A tyrosine, set beside a phenylalanine on a helix near the end of the chain, is the landmark of this site on a bacterial flavodoxin-like domain-containing protein. The binder is a 65-residue minibinder, and each mutant is compared with the current lead, the best design so far. All structures and outcomes described here are computed predictions, and none comes from an experiment.

Target sequence: MKQLVVYSSRSGNTKKLAEFIFSRLDGDKEIKSIDKAPDPAGYDMVAVGFWFKAGQPDPDSQEYLKKCAAAAGKLFLFATHGSAANSDYAAIGMNRARELAAGAQIVGCFDCPGEVSAKTLENAANKDPQPVWLKDAPAAKGHPNSDDFYKLAEALEEAGLVEKRQPPEKGMFV

Starting binder sequence: QEGKKVSREFLERFLSLFSVFMEDFEKRMKNPGEYSPESNRGFFRAFMDFLESFLRQLEERLKNQ

Predicted starting complex, target first:
């Protein structure tokens, strides 16, 4: 099974998720930044990571997702955003990614907050109108973190991409 | 084949992820009342899974050198 992890990342948040996914995958695997990404058709599984720009996947990721729509392999989607977990902003962006990859075998999705730099916060505060994610940016502080990694591992297990973590044996002190 | 060795990239990826866990560990140690027992168990489980996966891959790469 030939596996590829592709990420598009501006501040390193999505790259952290991509590196975590890559570390958990077993077997034949590659990791590439999106500017160096090979054609997805050559892989049995592709995990594509993106960040949000104007409520959508970033432009490079949009183009790559369209290529994934025509690929026969499995597709896993992941992203970071400057909003709160489970926000409408996050859901809209993830739904757009699903639309762009329509026709692909999407086996799972994951998103989490990613801390927004002070400069990006300042620029956003000066816009009229202010971006909808700005009100939730304080909730993105400190993300991605180990709780995000734990939930990502659960999403990978549910997608069948990694083995489920073993429960304790009977007689939990063995 | 080129990704079957203990490379600089392999080690840098480990250190990048390890630092995330260490930062969270420090926060939990400095602010114990801010984290539930369930949250702390989730943290330690994720960290142990990360280390186990790293050690497994490290052993495999050492066999290829």
């Amino acid at each position: 099974m030939k596996q590829l992890v592709v990420y598009s990342s501006r501040s390193g948040n999505t790259k952290k998720l991509a590196e975590f996914i890559f570390s958990r995958l077993d077997g034949d695997k590659e990791i590439k930044s999106i500017d160096k990404a090979p054609d997805p058709a050559g892989y049995d599984m592709v995990a594509v990571g993106f960040w949000f720009k104007a409520g959508q996947p970033d432009p490079d990721s949009q183009e790559y997702l369209k290529k994934c729509a025509a690929a026969a392999g499995k597709l896993f989607l992941f992203a970071t955003h400057g909003s709160a977990a489970n926000s409408d902003y996050a859901a809209i962006g993830m739904n757009r990614a699903r639309e762009l990859a329509a026709g692909a075998q999407i086996v799972g999705c994951f998103d989490c907050p990613g801390e927004v730099s002070a400069k990006t916060l300042e620029n956003a505060a000066n816009k009229d109108p202010q971006p909808v994610w700005l009100k939730d940016a304080p909730a993105a502080k400190g993300h991605p973190n180990s709780d995000d990694f734990y939930k990502l591992a659960e999403a990978l297990e549910e997608a069948g991409l990694v083995e489920k973590r073993q429960p304790p044996e009977k007689g939990m002190f063995v | 084949q080129e990704g079957k060795k203990v490379s600089r990239e392999f080690l840098e990826r480990f250190l990048s992820l390890f630092s995330v866990f260490m930062e969270d560990f420090e926060k939990r140690m400095k602010n114990p009342g801010e984290y539930s027992p369930e949250s702390n168990r989730g943290f330690f489980r994720a960290f142990m899974d990360f280390l186990e996966s790293f050690l497994r891959q490290l052993e495999e790469r050492l066999k290829n050198q």

## Mutant 1: V20A/A46G

V20A/A46G, trimming a side chain on each of the binder's helices 1 and 2, ranks lower than the starting design. Neither design is placed reliably on the target, so contacts cannot explain the drop.

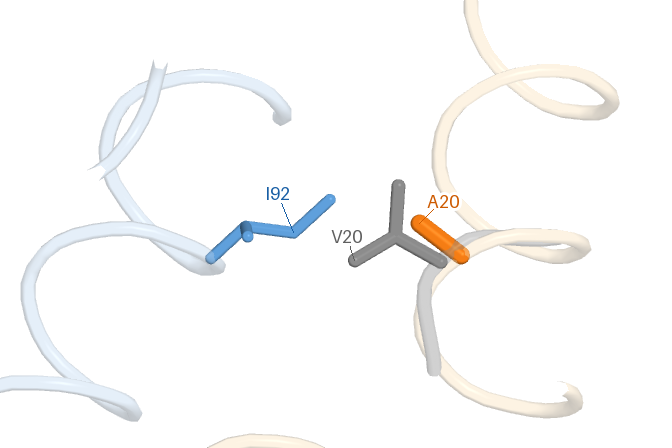
V20A near target I92, with the old binder laid onto the new pose, the old side chain in gray, the new one in orange and the target in blue. Dashes in these pictures mark polar contacts in a single prediction; the discussion ignores those that don't recur across predictions.

## Mutant 2: E23K

E23K, on helix 1, leaves the ranking about where it was. The starting design offers no dependable pose for comparison, and the new lysine finds no lasting partner on the target. The replacement is not kept.

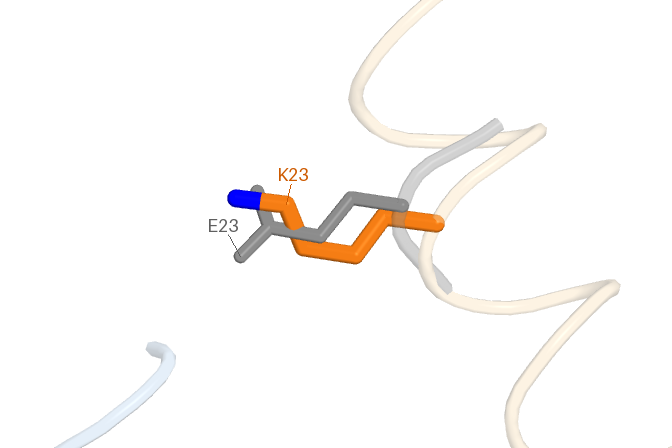
E23K, with no target residue near enough to draw.

## Mutant 3: D49E

D49E, on helix 2, is expected to reduce affinity. It lengthens the side chain while keeping its charge, but with the binder's placement uncertain before and after, the cause is unclear.

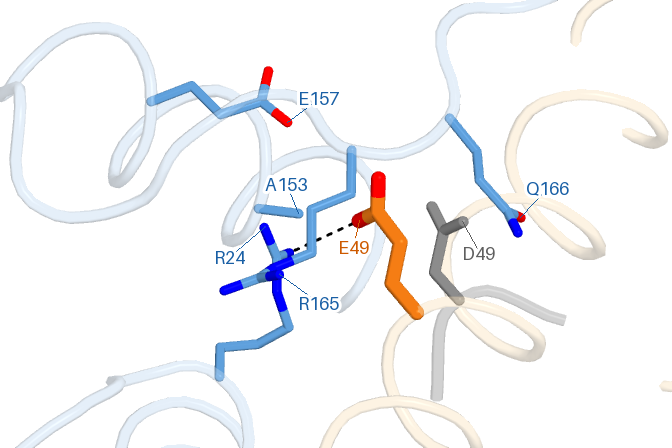
D49E with target R24, A153, E157, R165 and Q166.

## Mutant 4: S16R

S16R, on helix 1, ranks far higher and becomes the current lead. The binder now takes a well-defined position, with R16 forming a salt bridge to target E19. Target K15 puts another positive charge nearby, but pairing the long arginine with the glutamate apparently outweighs that repulsion.

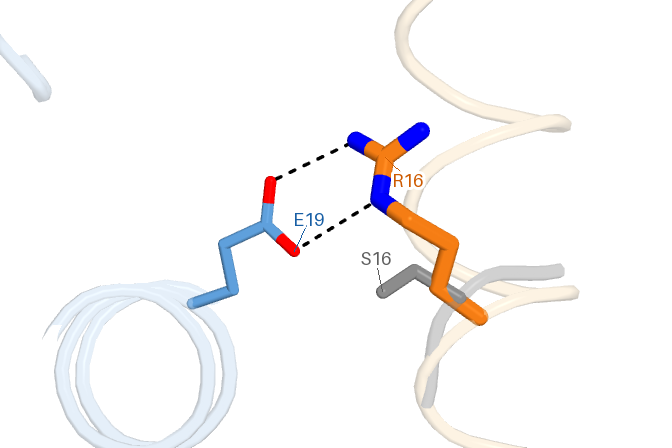
S16R beside target E19.

## Mutant 5: D24S

A large loss of affinity is predicted for D24S, on helix 1. In the current lead, D24 rests against target S146 and hydrogen-bonds to it, including to its backbone. With serine, the binder no longer settles in a reliable position. A short, neutral hydroxyl probably cannot reproduce the carboxylate's bonding.

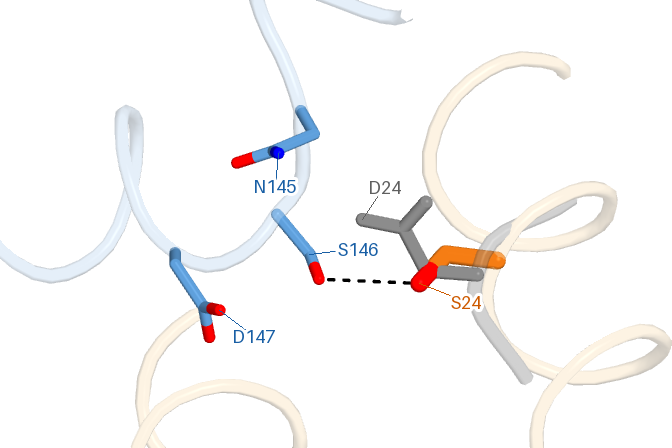
D24S with target N145, S146 and D147.

## Mutant 6: D49F

With D49F, the design ranks far lower. The aspartate lies against target R165, whereas the phenylalanine meets target R24 and A153. Elsewhere, binder V20 trades target N145 for K16, binder S39 gains a hydrogen bond to target D147, and binder A46 reaches target F149. These additions do not compensate, perhaps because an acid suits the arginine-rich surroundings better than a bulky ring does.

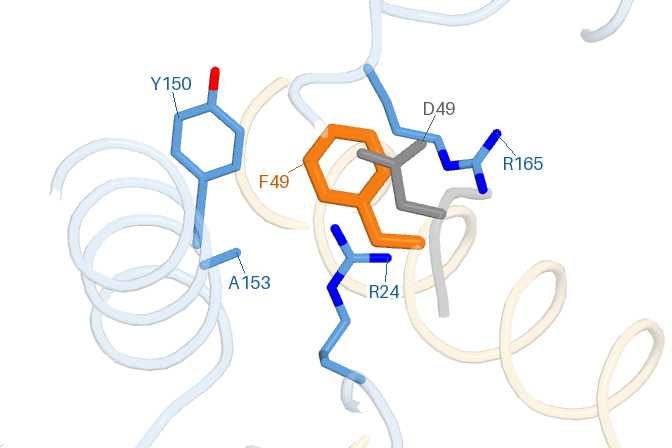
D49F among target R24, Y150, A153 and R165.

## Mutant 7: R45F

R45F, on helix 2, ranks lower. The arginine touches target Y150 and P168, and the phenylalanine extends that contact to R165, Q166 and P167. However, binder D24 loses its hydrogen bond to the target S146 backbone, and binder E52 its salt bridge to target R165. Accommodating the ring may shift the binder at the expense of these polar interactions.

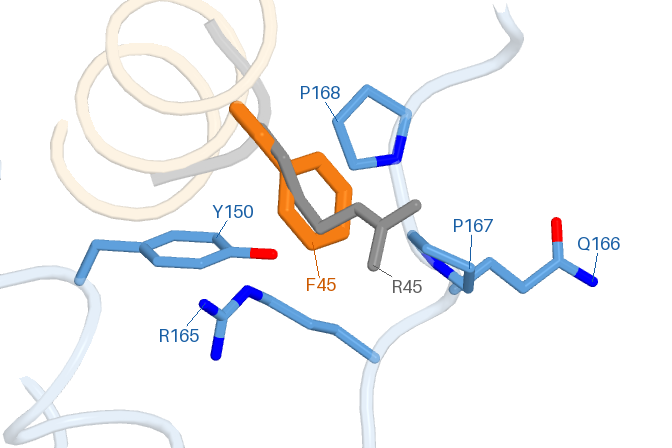
R45F with target Y150 and the stretch from R165 to P168.

## Mutant 8: R45W/D49S

Together, R45W/D49S are expected to reduce affinity. Tryptophan covers the same target residues as phenylalanine did, while S49 only grazes target R165, which the aspartate lay against. Their effects cannot be separated, although the result is consistent with an aromatic being a poor fit at binder position 45.

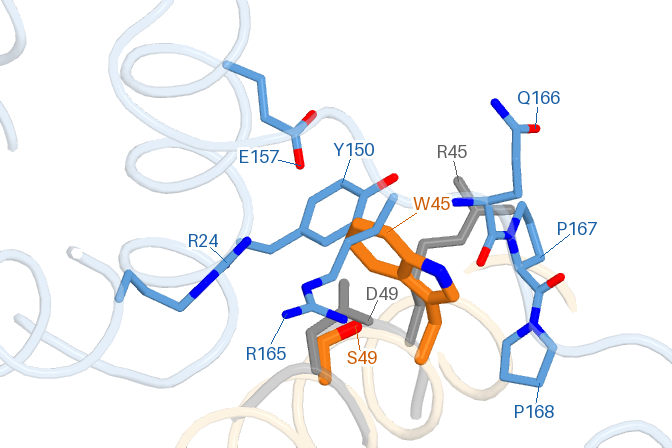
R45W/D49S with target residues including R24, Y150, R165 and P168.

## Mutant 9: R16D

R16D ranks far below the current lead. The aspartate still touches target E19, but the salt bridge gives way to a meeting of negative charges, the likely source of the penalty. Binder V20 also gains contact with target K16, and binder A46 loses contact with target Y150.

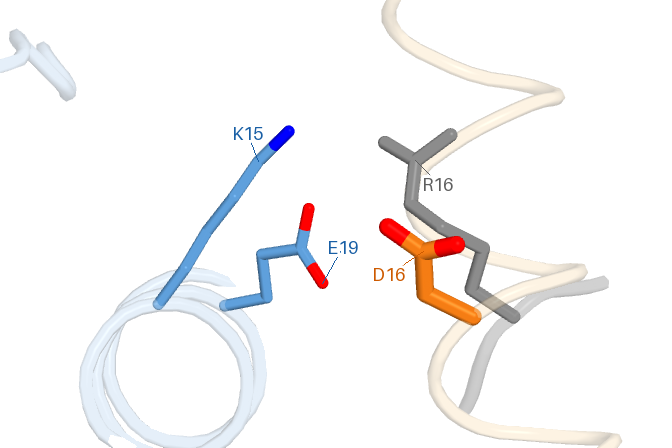
R16D near target K15 and E19.

## Mutant 10: E52D

Predicted affinity is essentially unchanged by E52D, on helix 2. Either acid forms a salt bridge with target R165, suggesting that this pairing tolerates a shorter reach. The current lead keeps E52.

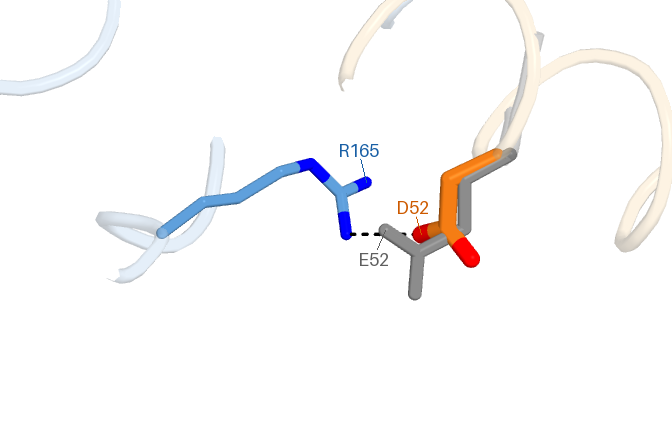
E52D beside target R165.

## Mutant 11: R16D/D24E

The double replacement R16D/D24E ranks far lower. Where the current lead engages target E19 and S146 through these positions, the mutant has no trustworthy placement. R16D is already very costly alone, so this result says little about D24E.

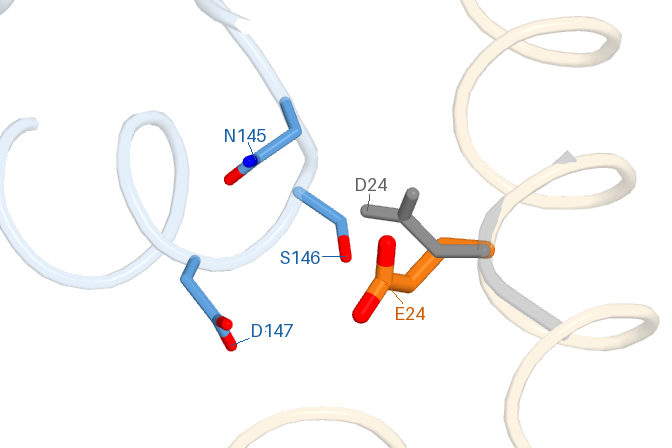
D24E near target N145, S146 and D147, with the mutant laid onto the earlier design's pose.

## Mutant 12: G42K

G42K, on helix 2, is expected to enhance affinity greatly, and it joins S16R in the current lead. Glycine scarcely reaches target Y150, whereas lysine lies against it. The lysine's long hydrocarbon stem may give the tyrosine a surface to rest on, and replacing a flexible glycine may also steady the helix.

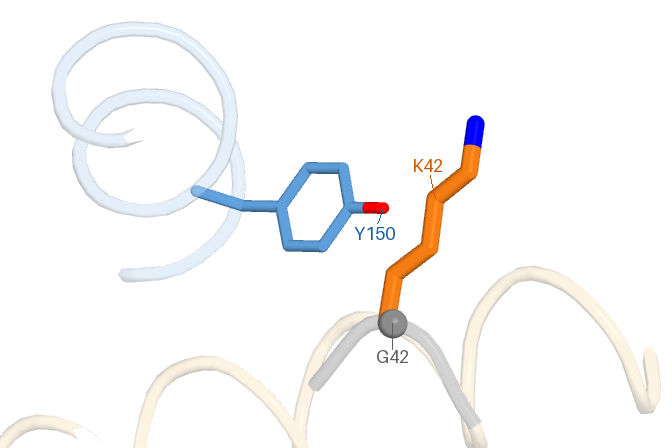
G42K beside target Y150.

## Mutant 13: Q1N

Q1N ranks level with the current lead and is not carried forward. Neither amide holds a persistent contact with the target from the binder's N-terminal loop, which fits the lack of effect.

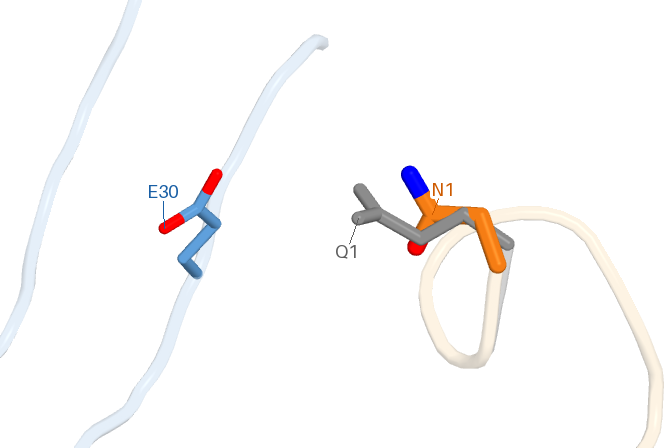
Q1N with target E30.

## Mutant 14: R16E

R16E is expected to reduce affinity sharply. Like aspartate, glutamate removes the salt bridge and sets a negative charge near target E19. Acids of both lengths fare badly, which points to charge as the problem.

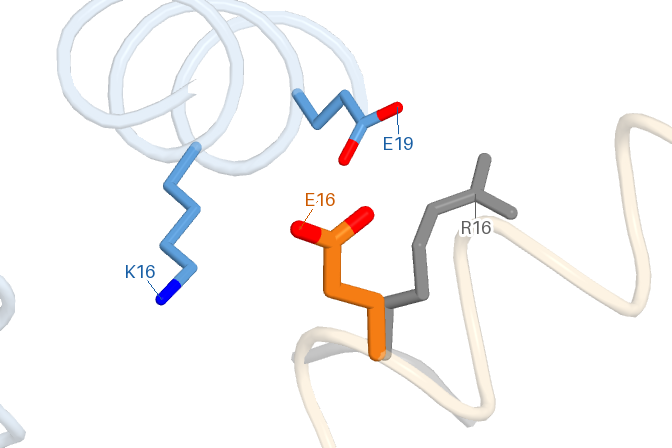
R16E near target K16 and E19.

## Mutant 15: R13H

R13H, on helix 1, sends the design far lower in the ranking. The arginine lies against target E19 and F22, and with histidine the binder's position becomes uncertain. The shorter, mostly neutral ring probably cannot cover this partly acidic, partly aromatic patch as arginine does.

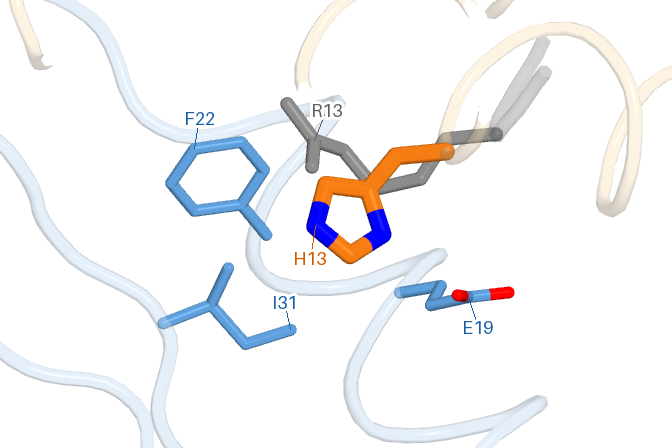
R13H with target E19, F22 and I31.

## Mutant 16: D24E

On its own, D24E ranks far lower. Glutamate keeps the aspartate's packing and hydrogen bonds with target S146 and also touches N145, so the contacts do not explain the loss. Taken with D24S, the result suggests that the position needs both aspartate's carboxylate and its particular length.

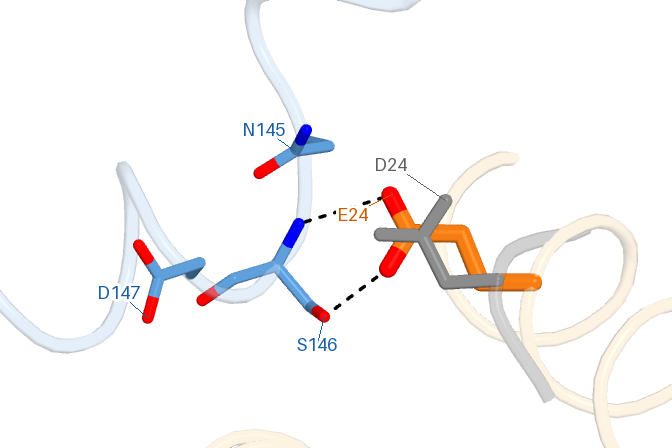
D24E with target N145, S146 and D147.

## Mutant 17: R45K/A46T

R45K/A46T, on helix 2, ranks higher, and both replacements are kept. In the current lead, R45 touches target Y150 and R165, close to the latter's positive charge; lysine merely brushes Y150. Next door, alanine touches only target Y150, while threonine also reaches F20 and F149. Less repulsion, fuller packing against the aromatic patch, or both could account for the gain, since neither replacement is tested alone.

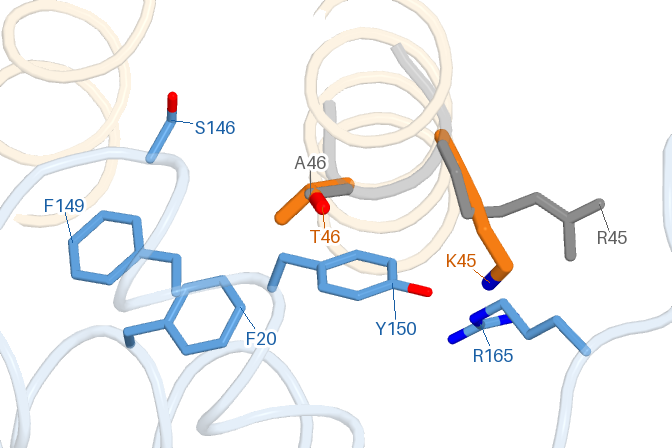
R45K/A46T with target F20, S146, F149, Y150 and R165.

## The final design

The best design overall carries S16R/G42K/R45K/A46T. It ranks far higher than the start, and its interface is predicted with confidence.

Final binder sequence: QEGKKVSREFLERFLRLFSVFMEDFEKRMKNPGEYSPESNRKFFKTFMDFLESFLRQLEERLKNQ

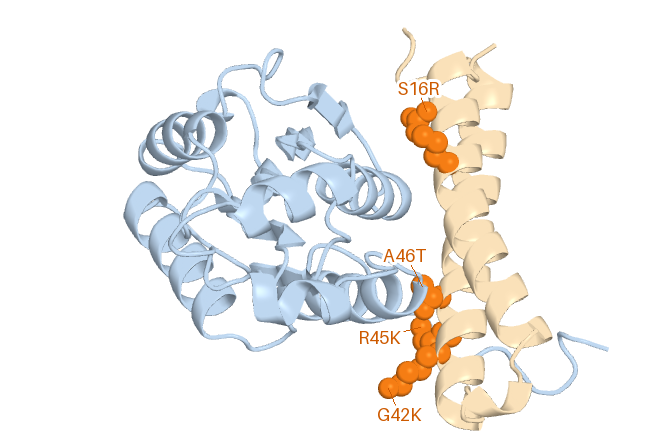
The whole final complex, with the target in pale blue, the binder in pale orange and the side chains that differ from the start as orange spheres.

## What this target wants

On binder helix 1, the predictions favor arginine at 16 to pair with target E19, arginine at 13 against target E19 and F22, and aspartate at 24 to hydrogen-bond with target S146. Between them, binder L17, V20 and F21 supply a nonpolar surface around target F149, though their individual contributions are untested.

On helix 2, they favor lysine at 42 against target Y150, and lysine at 45 combined with threonine at 46, where the threonine meets target F20, F149 and Y150. Facing target R165, aspartate is preferred at 49, and either acid serves at 52. The modelled interface also includes salt bridges from binder R28 to target D147 and from binder R56 to target D26, which no mutant probes.

The predictions argue against acids at binder position 16, histidine at 13, serine or glutamate at 24, and aromatic rings at 45 or 49. On this surface, a side chain that touches more of the target can still lower predicted affinity, so charge and length deserve as much attention as coverage.